# Side-chain substitutions in a minibinder against a bacterial DinB family protein

The site on this bacterial DinB family protein poses a mixed chemical problem. Aromatic and aliphatic side chains lie among charged residues and exposed backbone groups, spread over loops, strands and helices. A binder must cover the nonpolar surface while compensating the polar groups that it takes out of water.

Target sequence: MTKTEILQLLQDTKSFTIPCFDLSNIELNKNYGDGKWTIRQILHHLTDTEYLFVGRLKKIMAEPKQVIWAFNQDEWNETFDYINESLTSKKELYSLCREMNRELIEKYYDQFKDKEFVHSITGLRTLQMEFEKVALHNYSHNEQIMKALALCIK

Starting design, a helical minibinder of 92 residues: ATAEELAHIRDLVPQVRAQMDSNLASFKRRAAPDLEDAINASAGDPVDAQVIRDLLTGTDDENEAQFRKVIYQLAHFLYPNFPDEDIDRLLQ

The predicted pose of the binder on its target:
Amino acid sequence: MTKTEILQLLQDTKSFTIPCFDLSNIELNKNYGDGKWTIRQILHHLTDTEYLFVGRLKKIMAEPKQVIWAFNQDEWNETFDYINESLTSKKELYSLCREMNRELIEKYYDQFKDKEFVHSITGLRTLQMEFEKVALHNYSHNEQIMKALALCIK
Amino acid sequence: ATAEELAHIRDLVPQVRAQMDSNLASFKRRAAPDLEDAINASAGDPVDAQVIRDLLTGTDDENEAQFRKVIYQLAHFLYPNFPDEDIDRLLQ
């Protein structure tokens, strides 16, 4: 994706995601398929990963030879009880972290897009691939939220 | 490789293995119809999704080859002149 395409997708995914925090408890407890995550679980995950991206992008930009360790999203979901945990303050945290990531990408894309790092599972990567991941990850979860809301049709 | 370089890579090898095994175990616990959606959402881009998909469907030898690839990339990224034979010795 180009810089412009990434920034546009960050805006589009933010515009969809923010109102989802205000869904009713009935809506938030819907899932996108049998045995799959609820909207509440997805919103917690999106918020916590957005926060992790802020730190990850800054370390890769500022420090040489970064190694990025994978996290286990299912272990986070279970450990932090995403299925039951209140979304209190998560809307504001998501919004702030999304704006920080957007500003980092807008300001530093051209300077750092080719900077390399190693991911513990996928190997050698560029920062440009990580910038795309911030947007594409949210987009994929927005599709899951749309499926969960459509599956509510009687 | 210097003794410091060798010690550093030796320390990272089991950590990479543990990370790869832990993440794959999570995907393997999911029902087959849900797996593709979970991979795509977790990976966030097609390249990462394909690597994870290949690890989940690969033979033990193919999965070991991906692990070795990551270790070679890691060692050469951190230390550009790190000898391949030293990596091979660490992975025996």
């Amino acid at each position: 994706m180009t810089k412009t395409e990434i920034l546009q997708l960050l805006q589009d995914t933010k515009s969809f995601t923010i109102p989802c925090f205000d869904l009713s408890n009935i809506e938030l407890n819907k899932n996108y398929g049998d045995g799959k995550w609820t909207i509440r679980q997805i919103l917690h995950h999106l918020t916590d990963t957005e926060y992790l991206f802020v730190g990850r992008l800054k370390k890769i930009m500022a420090e040489p030879k970064q190694v990025i360790w994978a996290f286990n999203q299912d272990e986070w979901n279970e450990t932090f009880d995403y299925i039951n945990e209140s979304l209190t303050s998560k809307k504001e945290l998501y919004s702030l972290c999304r704006e920080m990531n957007r500003e980092l990408i807008e300001k530093y894309y051209d300077q750092f897009k080719d900077k390399e790092f190693v991911h513990s599972i996928t190997g050698l990567r560029t920062l440009q691939m990580e910038f795309e991941k911030v947007a594409l990850h949210n987009y994929s979860h927005n599709e899951q939220i749309m499926k969960a809301l459509a599956l509510c049709i009687k | 490789a210097t003794a410091e370089e060798l010690a550093h890579i030796r320390d990272l090898v089991p950590q990479v293995r543990a990370q790869m095994d832990s993440n794959l175990a999570s995907f393997k616990r999911r029902a087959a119809p849900d797996l593709e959606d979970a991979i795509n959402a977790s990976a966030g881009d097609p390249v990462d999704a394909q690597v994870i998909r290949d690890l989940l469907t690969g033979t033990d030898d193919e999965n070991e080859a991906q692990f070795r690839k990551v270790i070679y990339q890691l060692a050469h990224f951190l230390y550009p002149n790190f000898p391949d034979e030293d990596i091979d010795r660490l992975l025996q």

All structures and binding effects described here come from computation, and none is a laboratory measurement. Each step is compared with the baseline, the best design up to that point. Target residues are identified as such, and all others belong to the binder.

## Asparagine in place of Gln19

Asparagine in place of Gln19, in helix 1, increases the binder's predicted affinity for the target. Both amides lie against target Trp69 and hydrogen-bond to the backbone of target Ala70. The shorter one also turns a simple contact with target Ser120 into a hydrogen bond, which may outweigh the loss of a bond between Ser42 and target Gln73. Asn19 enters the baseline.

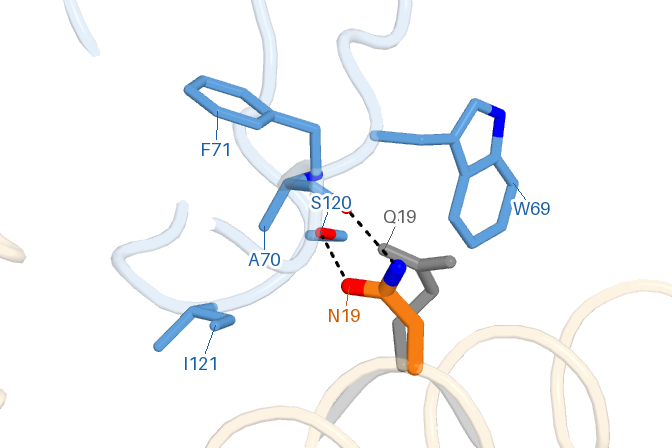
Asparagine in place of Gln19 near target Trp69, Ala70 and Ser120, with the old side chain gray, the new one orange and target residues blue. Throughout, dashed lines are the polar contacts of just the one model drawn; only those that persist from model to model count as bonds in the text.

## Glutamine in place of Asn23

Glutamine in place of Asn23, one turn along helix 1, is an affinity-neutral change in the modelled complex. Asparagine contacts target Asn72 and Ile121. Glutamine keeps the latter contact, reaches target Ala70 and hydrogen-bonds to the backbone of target Phe71. The cost of ordering a longer side chain may offset that bond. Asn23 stays.

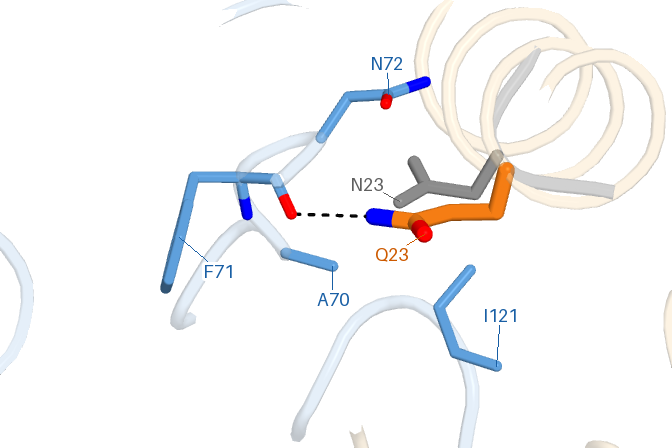
Glutamine in place of Asn23, with target Ala70, Phe71, Asn72 and Ile121.

## Valine in place of Ala43

The prediction for valine in place of Ala43 is no change in binding. This loop alanine only grazes target Lys133, and valine adds an equally marginal approach to target His137. The extra carbons appear to bury little surface, and the baseline keeps alanine.

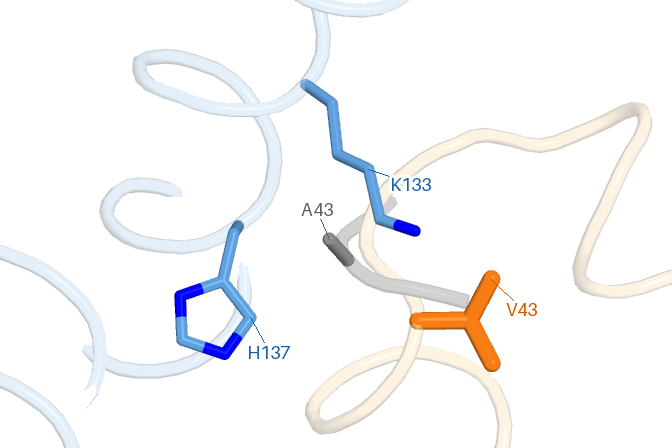
Valine in place of Ala43, with target Lys133 and His137.

## Histidine in place of Ser26

Histidine in place of Ser26, in helix 1, does not appreciably alter computed affinity. Serine hydrogen-bonds to target Asn72 and rests against target Asp74, whereas histidine bonds to that aspartate and also contacts target Gln73. One hydrogen bond seems to stand in for another. The salt bridge from Arg29 to target Glu75 disappears without a net penalty, and Ser26 is retained.

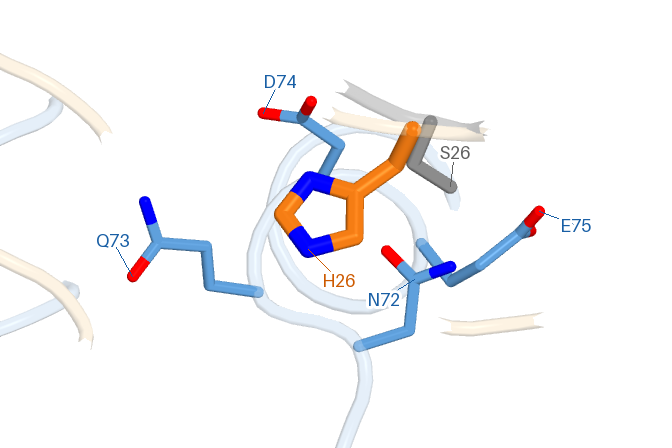
Histidine in place of Ser26, with target Asn72, Gln73, Asp74 and Glu75.

## Isoleucine in place of Gln73

Isoleucine in place of the binder's Gln73, in helix 4, is predicted to be an affinity-reducing change. Glutamine both touches target Leu124 and hydrogen-bonds to its backbone. Isoleucine covers target Gly123 and Leu124 but has no polar side-chain group, so it probably leaves that backbone without a partner. The Arg29 salt bridge to target Glu75 is also lost, and the baseline is unchanged.

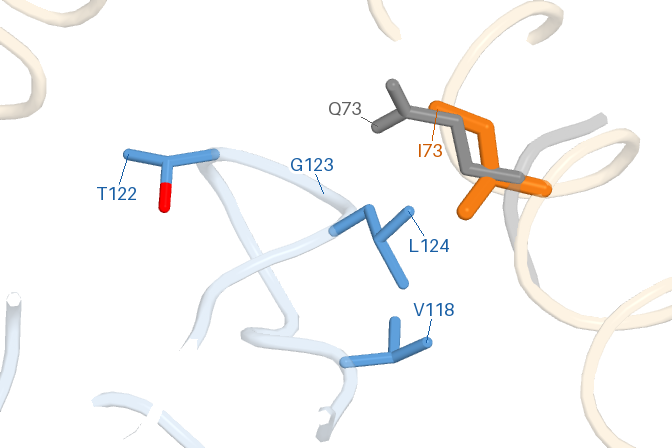
Isoleucine in place of Gln73, with target Val118, Gly123 and Leu124.

## Tyrosine in place of Glu36 and phenylalanine in place of Gln73

The computed result for tyrosine in place of Glu36 together with phenylalanine in place of Gln73 is a large loss of binding. Glu36, in helix 2, has no persistent target contact, and tyrosine only brushes target Ser140, Glu143 and Gln144. Phenylalanine, like isoleucine, meets target Gly123 and Leu124 without the backbone hydrogen bond. That missing bond plausibly contributes, but this step cannot apportion the loss. Neither substitution is kept.

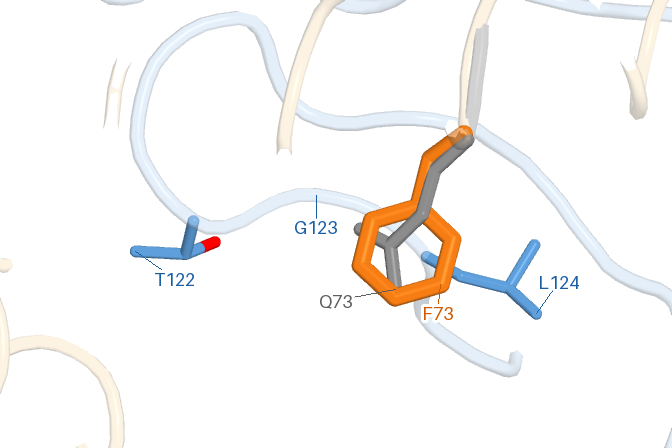
Phenylalanine in place of Gln73, with target Thr122, Gly123 and Leu124.

## Tryptophan in place of Val51

Tryptophan in place of Val51, in helix 3, decreases predicted affinity. Valine sits against target Thr122, and the indole extends to target Ile121 as well. Asp48 loses its contact with target Thr122 and Arg29 its salt bridge, while new polar contacts form with target Lys36, Ser140 and Lys147. Such scattered changes suggest that the bulky ring shifts how the binder sits. Val51 remains.

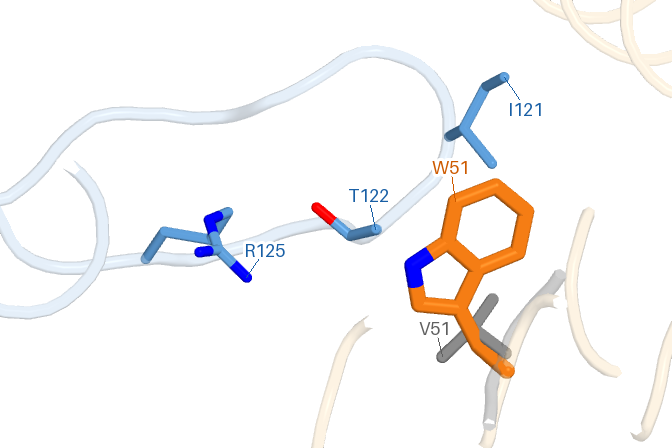
Tryptophan in place of Val51, with target Ile121, Thr122 and Arg125.

## Lysine in place of Val70

Lysine in place of Val70, in helix 4, is a strongly affinity-reducing change in the modelled complex. Valine fits against target Gly123, whereas lysine contacts target Ile121 and bonds to its backbone. Gln66 and Gln73 then lose their hydrogen bonds to the backbones of target Ile121 and Leu124, respectively. The long, charged side chain apparently disrupts its neighbours, and it is not carried forward.

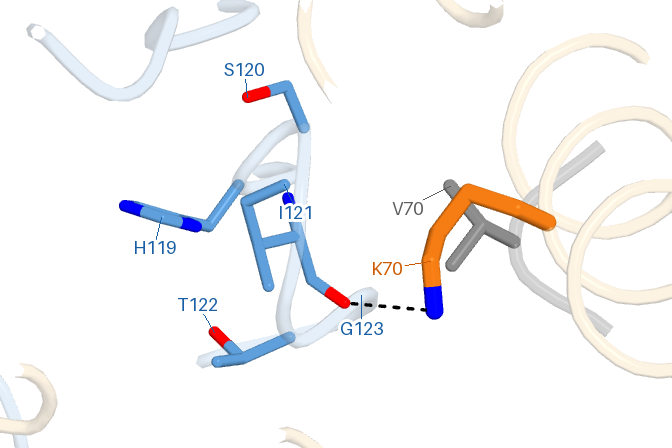
Lysine in place of Val70, with target Ser120, Ile121, Thr122 and Gly123.

## Arginine in place of Leu74

The prediction for arginine in place of Leu74, also in helix 4, is a large loss of binding. Leucine covers target Val67 and Val118. Arginine keeps both contacts and adds target Trp69, and Phe77 and Leu78 gain contacts too. The likely penalty is the removal of a charged group from water onto a nonpolar patch, which extra contact does not repay. Leu74 stays.

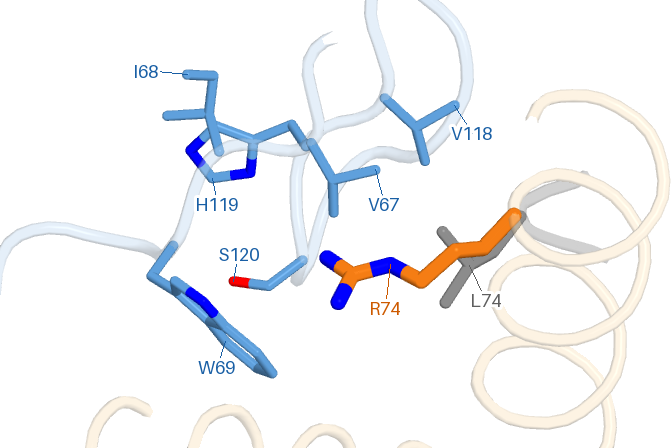
Arginine in place of Leu74, with target Val67, Trp69 and Val118.

## Serine in place of Asp34

Serine in place of Asp34, in the loop after helix 1, leaves expected affinity about the same. Aspartate forms a salt bridge with target Lys36, while serine has no lasting partner on the target. The ion pair may be worth little because water solvates the separated charges well. The baseline retains Asp34.

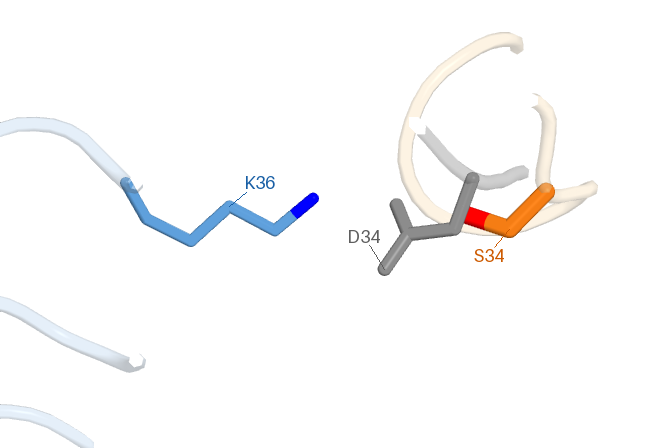
Serine in place of Asp34, with target Lys36.

## Tyrosine in place of Pro33 and serine in place of Glu36

Tyrosine in place of Pro33, combined with serine in place of Glu36, is computed to be affinity-neutral. At the end of helix 1, proline's glancing contact with target Lys36 gives way to tyrosine lying against target Gly35. Position 36 remains out of steady contact. Asp37 gains a hydrogen bond to target Gln144 and Asn23 leaves target Ile121, so small effects may cancel. Neither substitution is adopted.

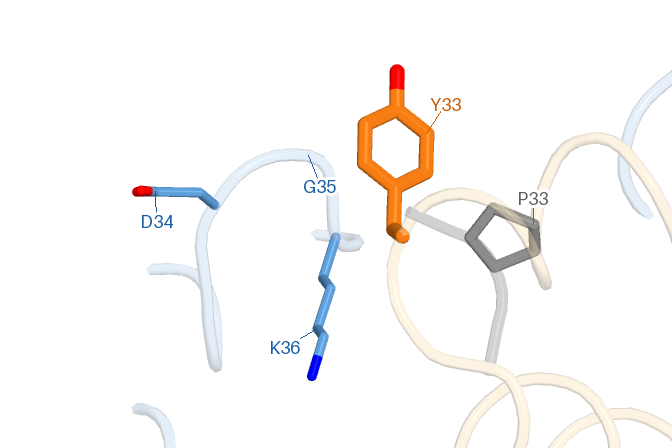
Tyrosine in place of Pro33, with target Asp34, Gly35 and Lys36.

## Glutamine in place of Ala31

The modelled result for glutamine in place of Ala31, in helix 1, is no change in binding. Alanine skims target Gly35 and Lys36, and glutamine makes no sustained contact, as suits a position at the rim. A new salt bridge between Asp37 and target Lys147 brings no evident benefit, and Ala31 stays.

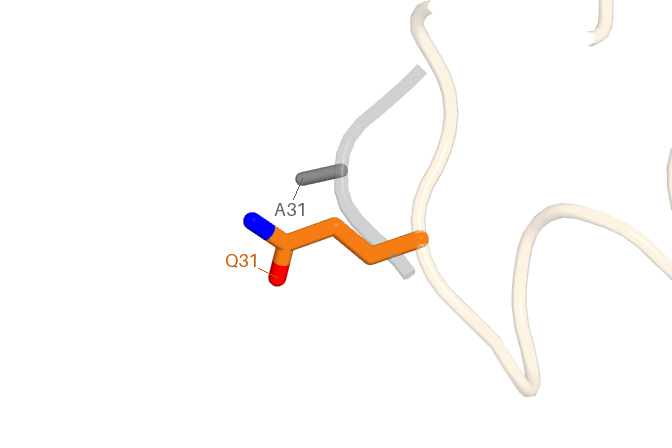
Glutamine in place of Ala31, with the old binder superimposed on the new pose and no target residue near enough to draw.

## Serine in place of Gln73 and tyrosine in place of Phe77

Serine in place of Gln73 with tyrosine in place of Phe77, both in helix 4, decreases predicted affinity. Serine scarcely reaches the target and loses the backbone bond to target Leu124. Phe77 contacts target Lys65, Glu116, Phe117, Val118 and Leu124. Tyrosine gives up the last of these but hydrogen-bonds to the backbones of target Lys65, Gln66 and Glu116.

Every variant lacking Gln73 so far fares worse, which is consistent with a need for its amide, although the effect of tyrosine alone is unknown. The baseline keeps both original residues.

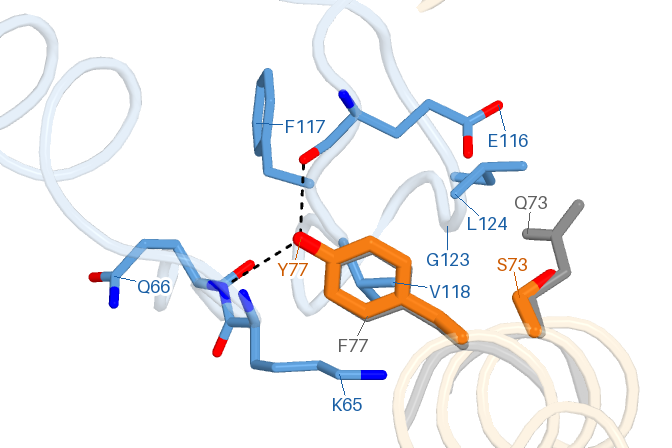
Serine in place of Gln73 and tyrosine in place of Phe77, with target Lys65, Gln66, Glu116, Val118 and Leu124.

## Lysine in place of Glu36

Lysine in place of Glu36 is an affinity-neutral change in the computed complex. Neither side chain holds a target contact, which probably explains why the charge reversal is tolerated. Arg30 gains a hydrogen bond to target Gln73, while Arg29 parts from target Glu75. Glu36 is retained.

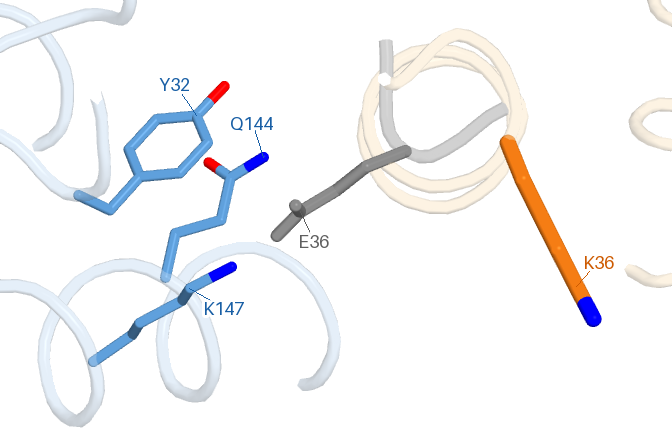
Lysine in place of Glu36, with target Tyr32, Gln144 and Lys147.

## Tryptophan in place of Phe27

The prediction for tryptophan in place of Phe27, in helix 1, is a gain in binding. Phenylalanine only skirts target Gln73 and Asp74, whereas the larger indole settles against target Ile121, which Asn23 no longer touches. Backbone groups of Ala41 and Gly44 also gain hydrogen bonds to target Gln73 and His137, respectively. Better nonpolar cover for the isoleucine is a plausible cause. Trp27 joins Asn19 in the baseline.

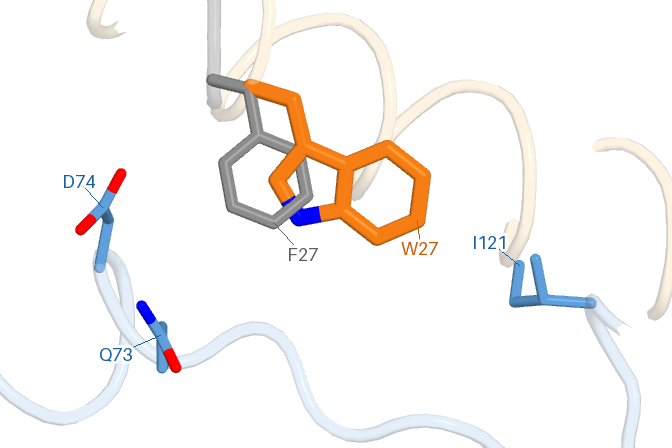
Tryptophan in place of Phe27, with target Gln73, Asp74 and Ile121.

## Valine in place of Met20

Valine in place of Met20, in helix 1, does not noticeably alter modelled affinity. Both hydrophobic side chains contact target Ile121, so either seems adequate. Val70 shifts from target Ser120 to target Gly123, and Gln66 loses its bond to the backbone of target Ile121 at no apparent net cost. Met20 stays.

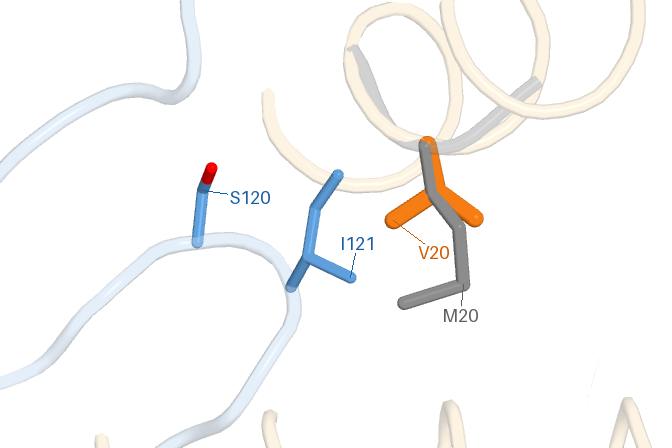
Valine in place of Met20, with target Ser120 and Ile121.

## Aspartate in place of Ser22 and isoleucine in place of Pro33

Aspartate in place of Ser22 with isoleucine in place of Pro33 is predicted to be an affinity-enhancing change. Aspartate preserves serine's side-chain and backbone hydrogen bonds to target Asn72, although it brings a like charge near target Glu75. Isoleucine rests on target Gly35, whereas proline has no stable contact in this baseline.

Isoleucine may also suit the end of helix 1 better, yet tyrosine reaches the same glycine in an earlier paired step without benefit. The contacts do not settle which substitution matters. Both are carried forward.

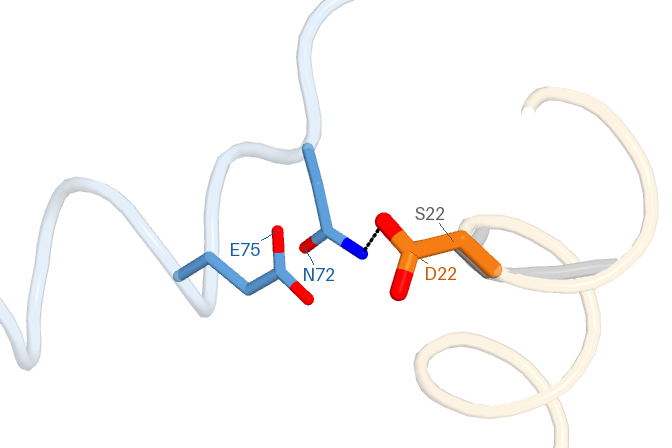
Aspartate in place of Ser22, with target Asn72 and Glu75.

## Methionine in place of Asn23

The computed result for methionine in place of Asn23 is no change in binding. Asparagine now touches only target Asn72, while methionine spreads across target Ala70, Phe71, Asn72 and Ile121. As with glutamine, the flexibility of a longer side chain may offset its wider reach. Asn23 remains.

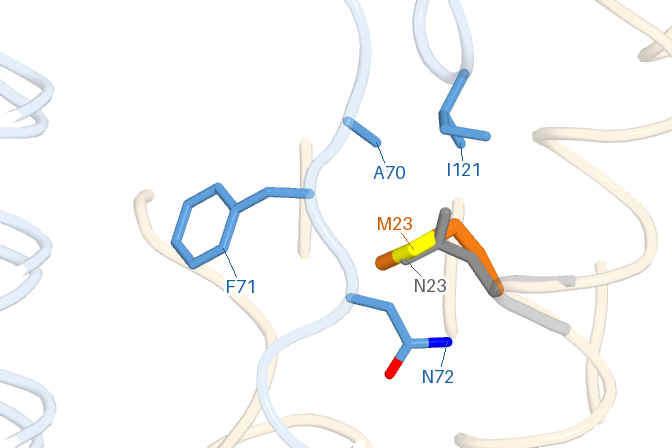
Methionine in place of Asn23, with target Ala70, Phe71, Asn72 and Ile121.

## The resulting design and the preferences of the site

The best design overall carries asparagine in place of Gln19, aspartate in place of Ser22, tryptophan in place of Phe27 and isoleucine in place of Pro33. Its predicted binding is far better than that of the starting design, and its interface is modelled with confidence.

Final sequence: ATAEELAHIRDLVPQVRANMDDNLASWKRRAAIDLEDAINASAGDPVDAQVIRDLLTGTDDENEAQFRKVIYQLAHFLYPNFPDEDIDRLLQ

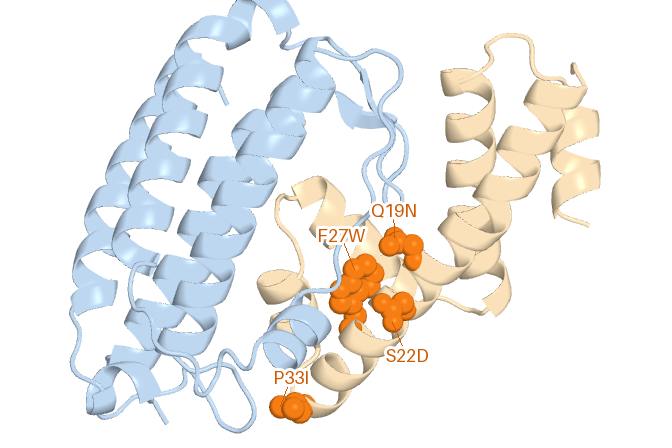
The whole final complex, with the target pale blue, the binder pale orange and the side chains that differ from the start as orange spheres.

On helix 1, the predictions favor a short amide at position 19, bonded to target Ala70 and Ser120, and tryptophan at 27 against target Ile121, which either methionine or valine at 20 also covers. Leu12, Gln15 and Val16 contact target Trp69, though they are not varied here. Aspartate at 22 and isoleucine at 33 are favored as a pair.

On helices 3 and 4, the predictions favor compact nonpolar side chains at 51 and 70, leucine at 74 over target Val67 and Val118, and glutamine at 73 to bond with the backbone of target Leu124. Phe77 supplies a broad aromatic contact beside them. The substitutions tried at 23, 26, 31, 34 and 43, and lysine at 36, make little predicted difference. What the predictions disfavor is a long, positively charged side chain at 70 or 74, a bulky ring at 51, and removal of the amide at 73.